# Fitting a nanobody to a Mesorhizobium DUF982 protein

A methionine on a helix of the target, a DUF982 domain-containing protein from Mesorhizobium, offers a flexible, oily side chain just ahead of an acidic loop. The starting nanobody meets it with CDR1, the first of its binding loops. None of these designs has been made or assayed, and all structures and outcomes are computed.

Target sequence: MAKRTWFYPEVRLLLGRERINVNSLEQAAQILMSDDWPLHDRTCEHAAEMLVKALLGDVDVVEARRAFEAAAKEARILVR

Starting nanobody: QVKLEESGGGLVQAGRSLRLSCAASEHIDALALVGWFRQAPGKERESVAVIIFSVGSISYADSVKGRFTISRDNAKKTLYLQMNSLKPEDTAVYYCAALDRSRRGPFSWGQGTQVTVSS

A model of the two together, with the target as the first chain:
Amino acid sequence: MAKRTWFYPEVRLLLGRERINVNSLEQAAQILMSDDWPLHDRTCEHAAEMLVKALLGDVDVVEARRAFEAAAKEARILVR
Amino acid sequence: QVKLEESGGGLVQAGRSLRLSCAASEHIDALALVGWFRQAPGKERESVAVIIFSVGSISYADSVKGRFTISRDNAKKTLYLQMNSLKPEDTAVYYCAALDRSRRGPFSWGQGTQVTVSS
């Protein structure tokens, strides 16, 4: 539909030995809420809520991206 | 993909209560996220109440805090929304939603159940 769910710049992750480039709310939510995500703390919780709200239009995509990036940084998997 | 079906909607007078149910094809506690969302006529869909099992949190929209309670019966594969002190502003189609734990699992949505609150 018309609602934008992609974002730029992409958020780049190193999950184990796998490099993952994340550029959509759907992809971000799927990976963050999966069993593969390494750290489920309050930062992760906030990001999960923000991603879901953004998918539904309640929150700006940019703010959800920021929350997701912060969770990746806290989990020490964010890469440049 | 988890399958979801809502029930329990209807017409109710303001100040009264309703309980919505969502039957799932999977045990609720095996999912990454479950929640209730709603969409009023002419408005965007909004979150109402969400359980995020990966971090063990429950979140409510400010407009429903203290009035609505999300819960589940894992054995019955059922998610509930207890809606007390209903207001006309709560009139909407209510949807349950879920995300499984795989990195490739899609968000799943129910068909929706109408709640109409008359003054």
């Amino acid at each position: 539909m018309a609602k934008r769910t992609w974002f730029y710049p992409e958020v780049r992750l190193l999950l184990g030995r796998e490099r993952i480039n994340v550029n959509s709310l759907e992809q971000a939510a799927q990976i963050l809420m999966s069993d593969d995500w390494p750290l489920h703390d309050r930062t992760c919780e906030h990001a999960a809520e923000m991603l879901v709200k953004a998918l539904l239009g309640d929150v700006d995509v940019v703010e959800a991206r920021r929350a997701f990036e912060a969770a990746a940084k806290e989990a020490r998997i964010l890469v440049r | 993909q988890v399958k979801l079906e809502e029930s329990g909607g209807g017409l109710v007078q303001a100040g009264r209560s309703l309980r919505l149910s969502c039957a799932a094809s999977e045990h609720i506690d095996a999912l990454a996220l479950v929640g209730w969302f709603r969409q009023a006529p002419g408005k965007e869909r909004e979150s109402v109440a969400v359980i995020i099992f990966s971090v063990g949190s429950i979140s409510y929209a400010d407009s429903v805090k203290g009035r609505f309670t999300i819960s589940r019966d894992n054995a019955k594969k059922t998610l509930y929304l207890q809606m007390n002190s209903l207001k006309p502003e709560d009139t909407a189609v209510y949807y349950c939603a879920a995300l499984d734990r795989s990195r490739r699992g899609p968000f799943s949505w129910g068909q929706g159940t109408q709640v109409t609150v008359s003054s």

Numbering runs sequentially along each chain, with no antibody scheme. Every substitution is made in the nanobody, on the best design so far, called the current lead.

## Tryptophan in place of Phe107

Q: Phe107 in CDR3 rests on target Ala29. What does a larger ring do?

A: Predicted binding is improved, and this mutant becomes the current lead. Trp107 lies against target Glu26 and Leu55, probably because its broader ring reaches surface that phenylalanine cannot.

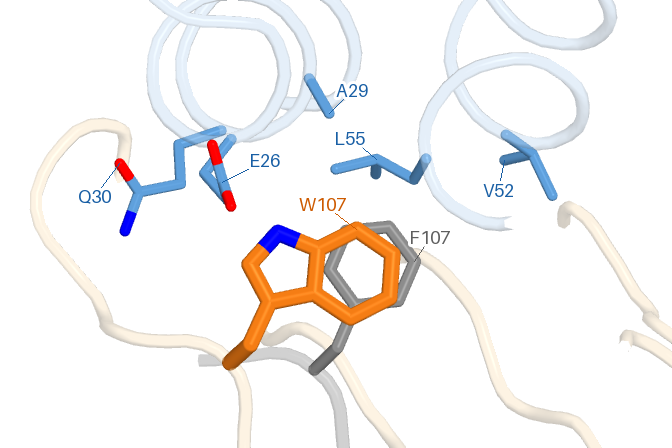
Tryptophan (orange) in place of Phe107 (gray), with target residues in blue, including Glu26, Ala29 and Leu55. Dashes in these pictures mark polar contacts in a single prediction; the text counts only contacts that most of the models share.

## Leucine in place of Arg103

Q: Arg103 in CDR3 forms salt bridges with target Glu18 and Asp36. How does leucine fare here?

A: The mutant ranks far worse, and the model cannot place it reliably. A purely hydrocarbon side chain likely leaves these acidic groups without a polar partner.

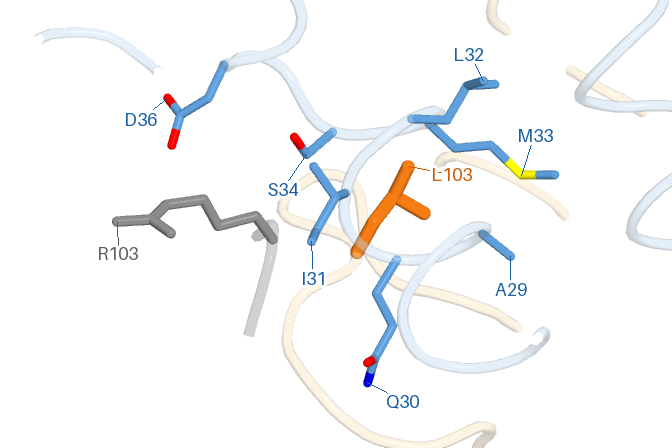
Leucine in place of Arg103, overlaid on the earlier pose near target Ile31, Ser34 and Asp36.

## Threonine in place of Leu99

Q: Leu99 in CDR3 sits against target Ala29 and Gln30. What happens with a smaller, polar residue?

A: Predicted binding is reduced. Thr99 only grazes target Gln30 and seems too short to fill leucine's space against the helix.

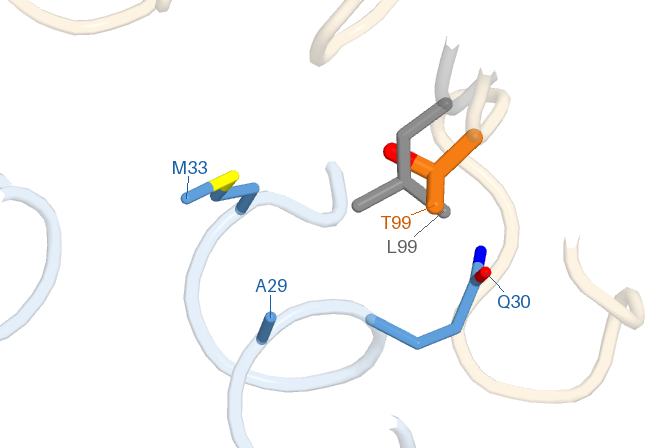
Threonine in place of Leu99, beside target Ala29, Gln30 and Met33.

## Arginine in place of Ile52

Q: Ile52 in CDR2 contacts target Ala48 and Val52. What does a long, charged side chain do?

A: It is predicted to stabilize the complex and joins the current lead. Arg52 keeps those contacts, reaches target Met33 and forms a salt bridge with target Glu45, although nanobody Ala32 leaves Met33. Arginine's hydrocarbon stem probably stands in for isoleucine while its tip adds a charge pair.

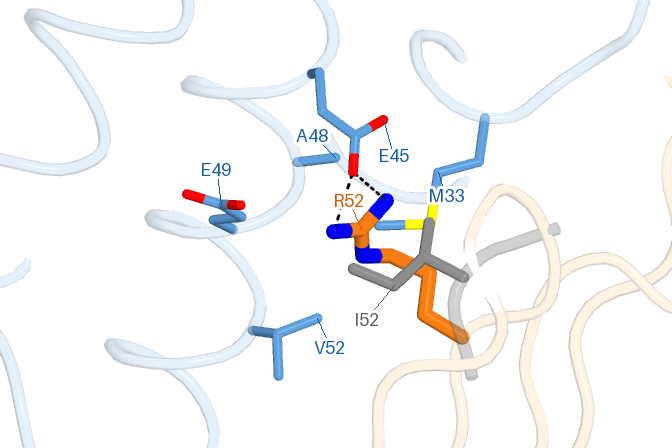
Arginine in place of Ile52, with target Met33, Glu45, Ala48 and Val52.

## Asparagine in place of Ser102

Q: Ser102 in CDR3 only brushes target Ser34. Does asparagine make a difference?

A: Predicted binding is essentially unchanged, and serine stays. Asn102 makes the same glancing contact, suggesting that neither side chain contributes much.

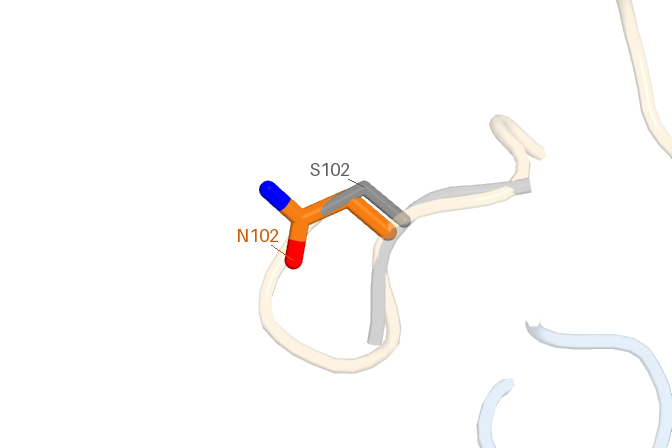
Asparagine in place of Ser102, with no target residue near enough to draw.

## Histidine in place of Trp107

Q: Trp107 lies on target Glu26 and Leu55 and hydrogen-bonds to the Glu26 backbone. How does another nitrogen-bearing ring compare?

A: By the model, this mutant is much less likely to bind, and its pose is uncertain. Histidine can donate a hydrogen bond, but presumably lacks the reach and nonpolar area to span this patch.

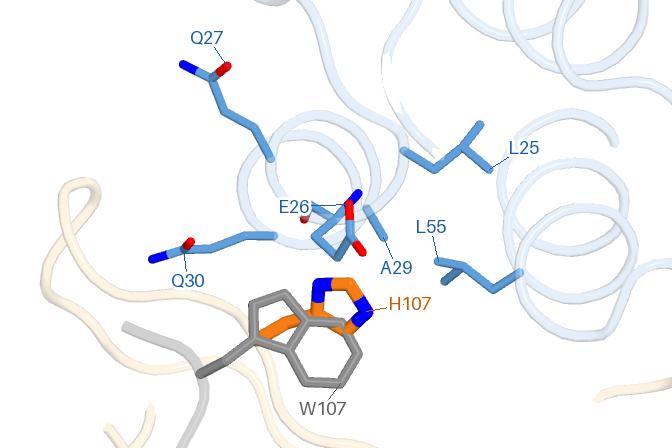
Histidine in place of Trp107, near target Glu26, Ala29 and Leu55.

## Proline in place of Val50

Q: Val50 in CDR2 touches target Val52. What follows from proline, which is similar in size?

A: Predicted binding is sharply reduced. Pro50 contacts target Val52 and Leu56, but nanobody Arg52 loses target Met33. Proline lacks a backbone NH and may distort the strand leading into CDR2.

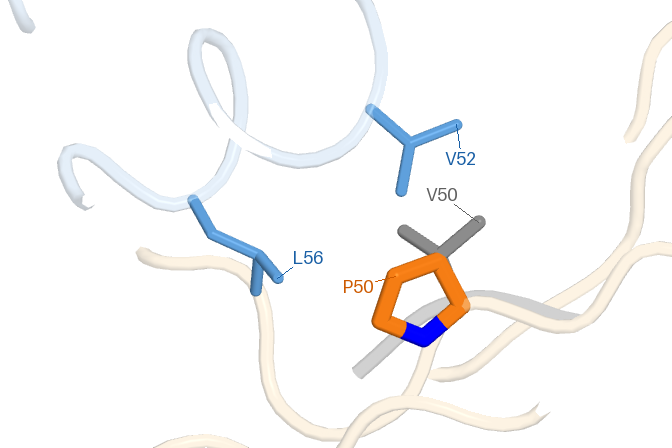
Proline in place of Val50, beside target Val52 and Leu56.

## Lysine in place of Val50

Q: How does lysine fare where nanobody Val50 meets target Val52?

A: The mutant ranks far worse, with no dependable pose. The likely cost is burying a charge against a nonpolar stretch of helix.

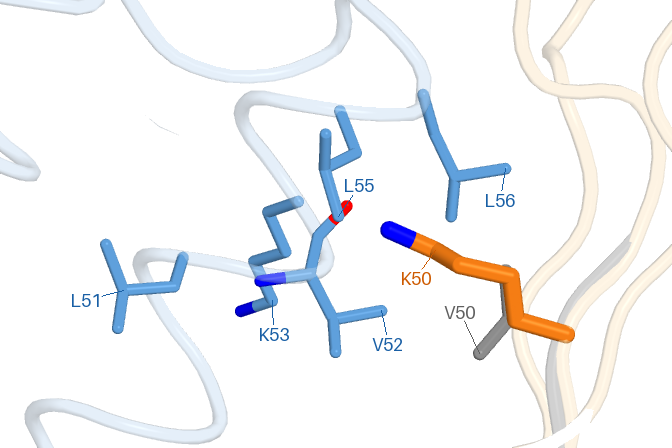
Lysine in place of Val50, overlaid on the earlier pose near target Val52, Leu55 and Leu56.

## Glycine in place of Pro106

Q: Pro106 in CDR3 skims target Gln30. What happens when the most constrained residue gives way to the most flexible?

A: The mutant ranks better and becomes the current lead. Gly106 still hardly meets Gln30, but in the nanobody framework Glu44 gains a hydrogen bond to the backbone of target Arg4, and the Asp62 backbone bonds to target Asp58. Nanobody Arg52 loses target Met33, and nanobody Arg104 loses its salt bridge to target Glu18. Glycine may let the loop relax so that the whole domain settles differently.

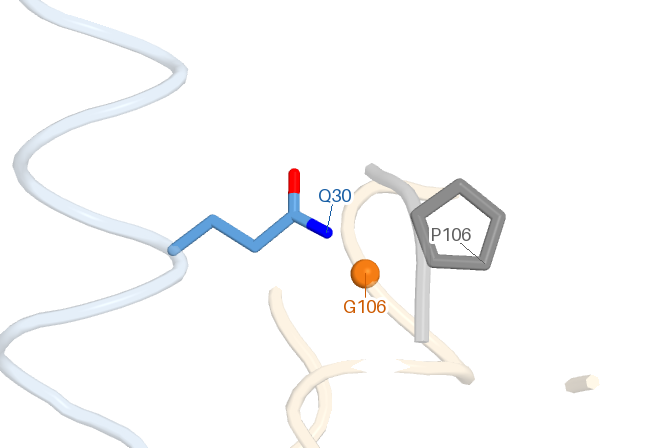
Glycine in place of Pro106, near target Gln30.

## Tyrosine in place of Gly106

Q: Gly106 makes scant contact with target Gln30. What does an aromatic side chain do here?

A: It is predicted to destabilize the complex. Tyr106 still only skims Gln30. The nanobody's Gly105 backbone gains a hydrogen bond to that residue, but its Glu44 leaves target Arg4 and its Arg101 loses a salt bridge to target Asp35. The loop appears to shift unfavorably.

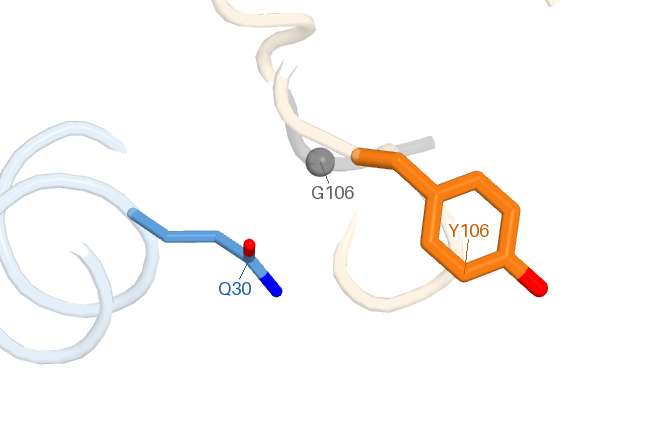
Tyrosine in place of Gly106, near target Gln30.

## Phenylalanine in place of Leu33

Q: Leu33 in CDR1 leans on target Met33. Methionine often pairs with aromatic rings, so how does phenylalanine do?

A: Predicted binding is greatly reduced. Phe33 keeps the contact and nanobody Arg52 regains Met33, but nanobody Glu44 and Val50 part from target Arg4 and Val52, respectively. The bulkier ring may wedge the surfaces apart.

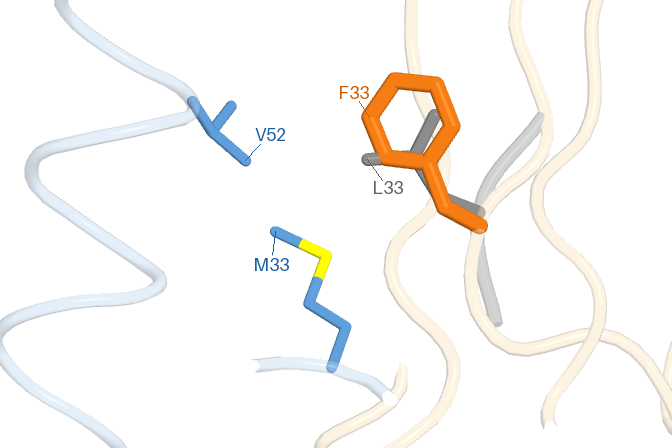
Phenylalanine in place of Leu33, with target Met33 and Val52.

## Leucine in place of Gly106

Q: What does leucine do where Gly106 just brushes target Gln30?

A: This mutant ranks far worse. Leu106 adds no real contact. The nanobody's Arg52 and Arg104 recover target Met33 and Glu18, while its Leu99 loses Met33 and its Asp62 loses the hydrogen bond to target Asp58. A side chain here probably restricts the loop's shape.

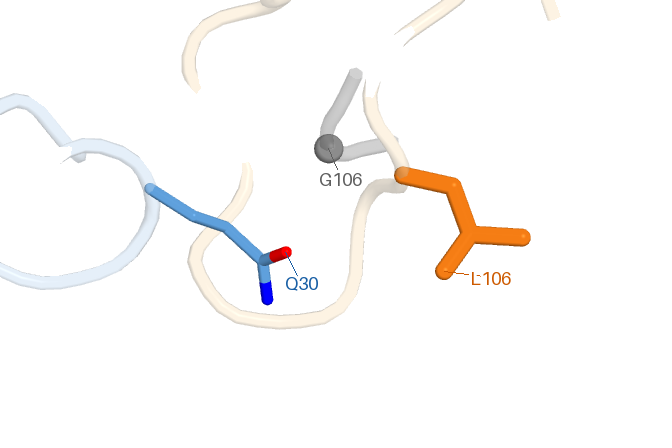
Leucine in place of Gly106, near target Gln30.

## Phenylalanine in place of Leu99

Q: Leu99 now nestles among target Ala29, Gln30 and Met33. How does a larger nonpolar residue compare?

A: The model finds binding much less likely and settles on no clear pose. The space may be too tight for a rigid ring.

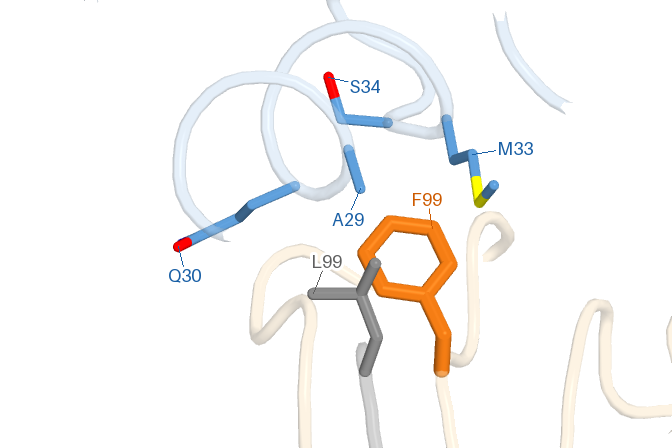
Phenylalanine in place of Leu99, with target Ala29, Gln30 and Met33.

## Tyrosine in place of Leu99

Q: What if a ring bearing a hydroxyl takes over Leu99's place against target Ala29, Gln30 and Met33?

A: Predicted binding is again steeply reduced, without a trustworthy pose. Tyrosine likely brings the same crowding, plus a polar group that is costly to bury.

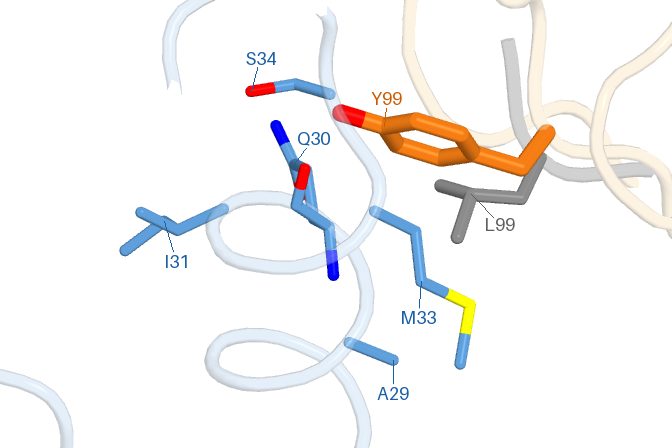
Tyrosine in place of Leu99, overlaid on the earlier pose near target Ala29, Gln30 and Met33.

## Valine in place of Gly106

Q: Gly106 scarcely reaches target Gln30. How does compact, branched valine fare?

A: It is predicted to destabilize the complex strongly. Val106 only grazes Gln30. Nanobody Arg104 and Gly105 gain polar contacts, but nanobody Arg103 loses target Leu15, Gln30 and Ile31. Since the larger tyrosine costs less, backbone freedom may matter more here than size.

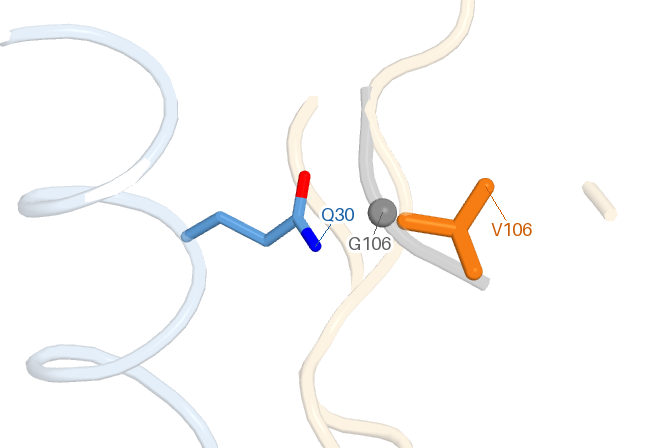
Valine in place of Gly106, near target Gln30.

## Tyrosine in place of Leu33

Q: What does tyrosine do where nanobody Leu33 touches target Met33?

A: The mutant ranks far worse. Tyr33 contacts target Met33 and Val52, yet in the nanobody framework Ser47 leaves target Leu55 and Glu44 no longer lies against target Arg4. As with phenylalanine, local bulk seems to disturb the fit elsewhere.

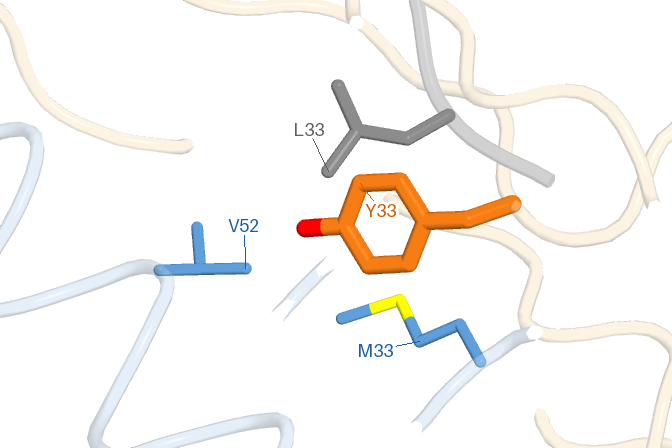
Tyrosine in place of Leu33, with target Met33 and Val52.

## Threonine in place of Arg103

Q: Arg103 pairs with target Glu18 and Asp36, lies along target Leu15 and Ile31, and bonds through its backbone to target Gln30. What happens with a short, neutral, polar residue?

A: Predicted binding is about the same, and arginine stays. Thr103 hydrogen-bonds to target Ser34 and Asp36, and its backbone to target Gln30 and Asp36. These bonds apparently offset the lost salt bridges, which leucine's side chain could not do.

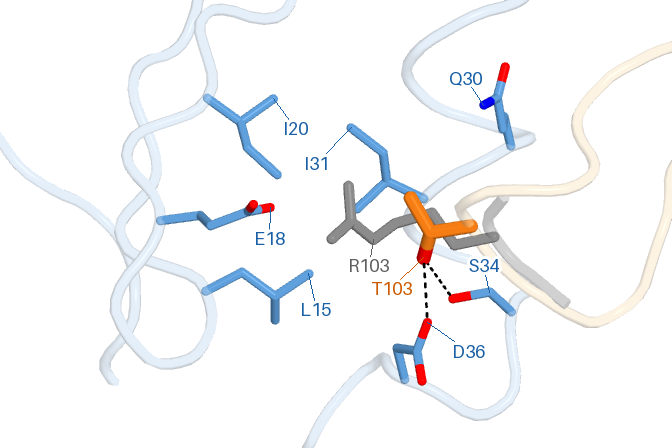
Threonine in place of Arg103, with target Glu18, Gln30, Ser34 and Asp36.

## Arginine in place of Leu99

Q: How does a flexible, charged residue fare in Leu99's niche among target Ala29, Gln30 and Met33?

A: The mutant is far less likely to bind, by the model, and cannot be placed with confidence. Arginine is probably too long and too polar for this space.

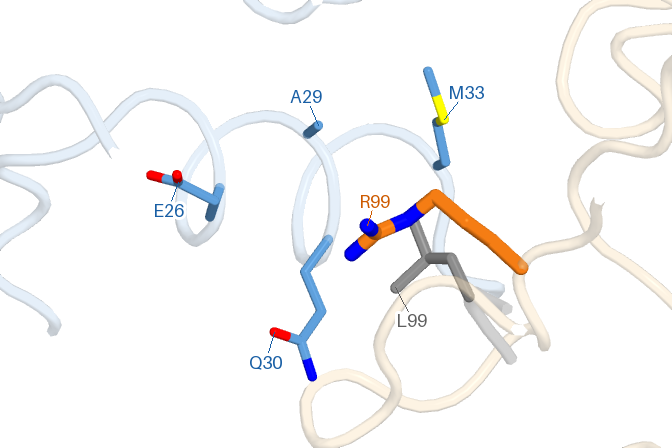
Arginine in place of Leu99, with target Glu26, Ala29, Gln30 and Met33.

## Methionine in place of Arg101

Q: Arg101 in CDR3 lies against target Asp35, with a salt bridge and a hydrogen bond between their backbones. What does a long but uncharged side chain do?

A: Predicted binding is heavily reduced, and no reliable pose emerges. Methionine could still make the backbone bond, so the missing charge is the likely cause.

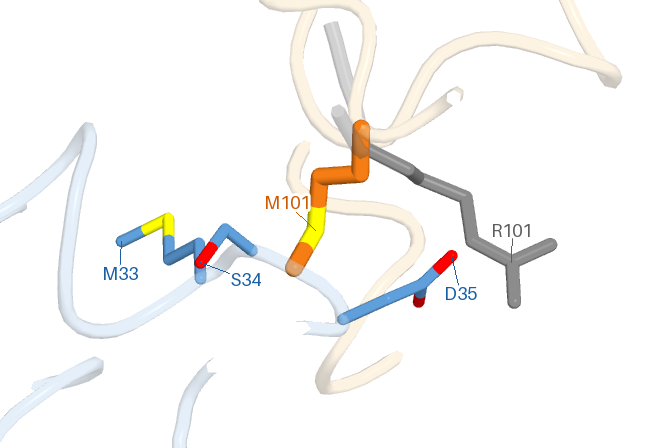
Methionine in place of Arg101, overlaid on the earlier pose near target Met33, Ser34 and Asp35.

## The final design and what this target wants

The best design carries tryptophan in place of Phe107, arginine in place of Ile52 and glycine in place of Pro106. It ranks far better than the start, and its interface is confidently predicted.

Final nanobody: QVKLEESGGGLVQAGRSLRLSCAASEHIDALALVGWFRQAPGKERESVAVIRFSVGSISYADSVKGRFTISRDNAKKTLYLQMNSLKPEDTAVYYCAALDRSRRGGWSWGQGTQVTVSS

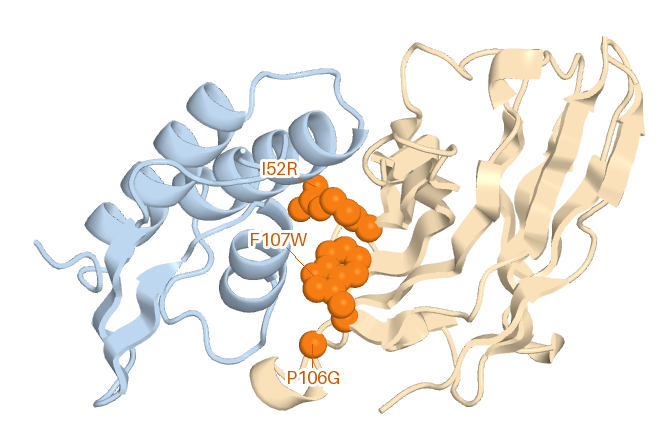
The final complex, with the target pale blue, the nanobody pale orange and the side chains that differ from the start as orange spheres.

Against the target's helices, the predictions favor closely fitted nonpolar side chains: the nanobody's Leu33 and Leu99 on target Met33, its Val50 on target Val52, and its broad Trp107 across target Glu26 and Leu55.

At the acidic residues, they favor positive or hydrogen-bonding partners: nanobody Arg52 for target Glu45, nanobody Arg101 for target Asp35, and arginine or threonine at nanobody position 103 for target Asp36. They also favor glycine at 106, with the nanobody's framework meeting target Arg4, Leu55, Leu56 and Asp58.

The choices to avoid in the nanobody, by these predictions, are aromatic rings at 33 or 99, polar or charged residues at 99, proline or lysine at 50, nonpolar replacements at 101 or 103, bulk at 106 and a smaller ring at 107.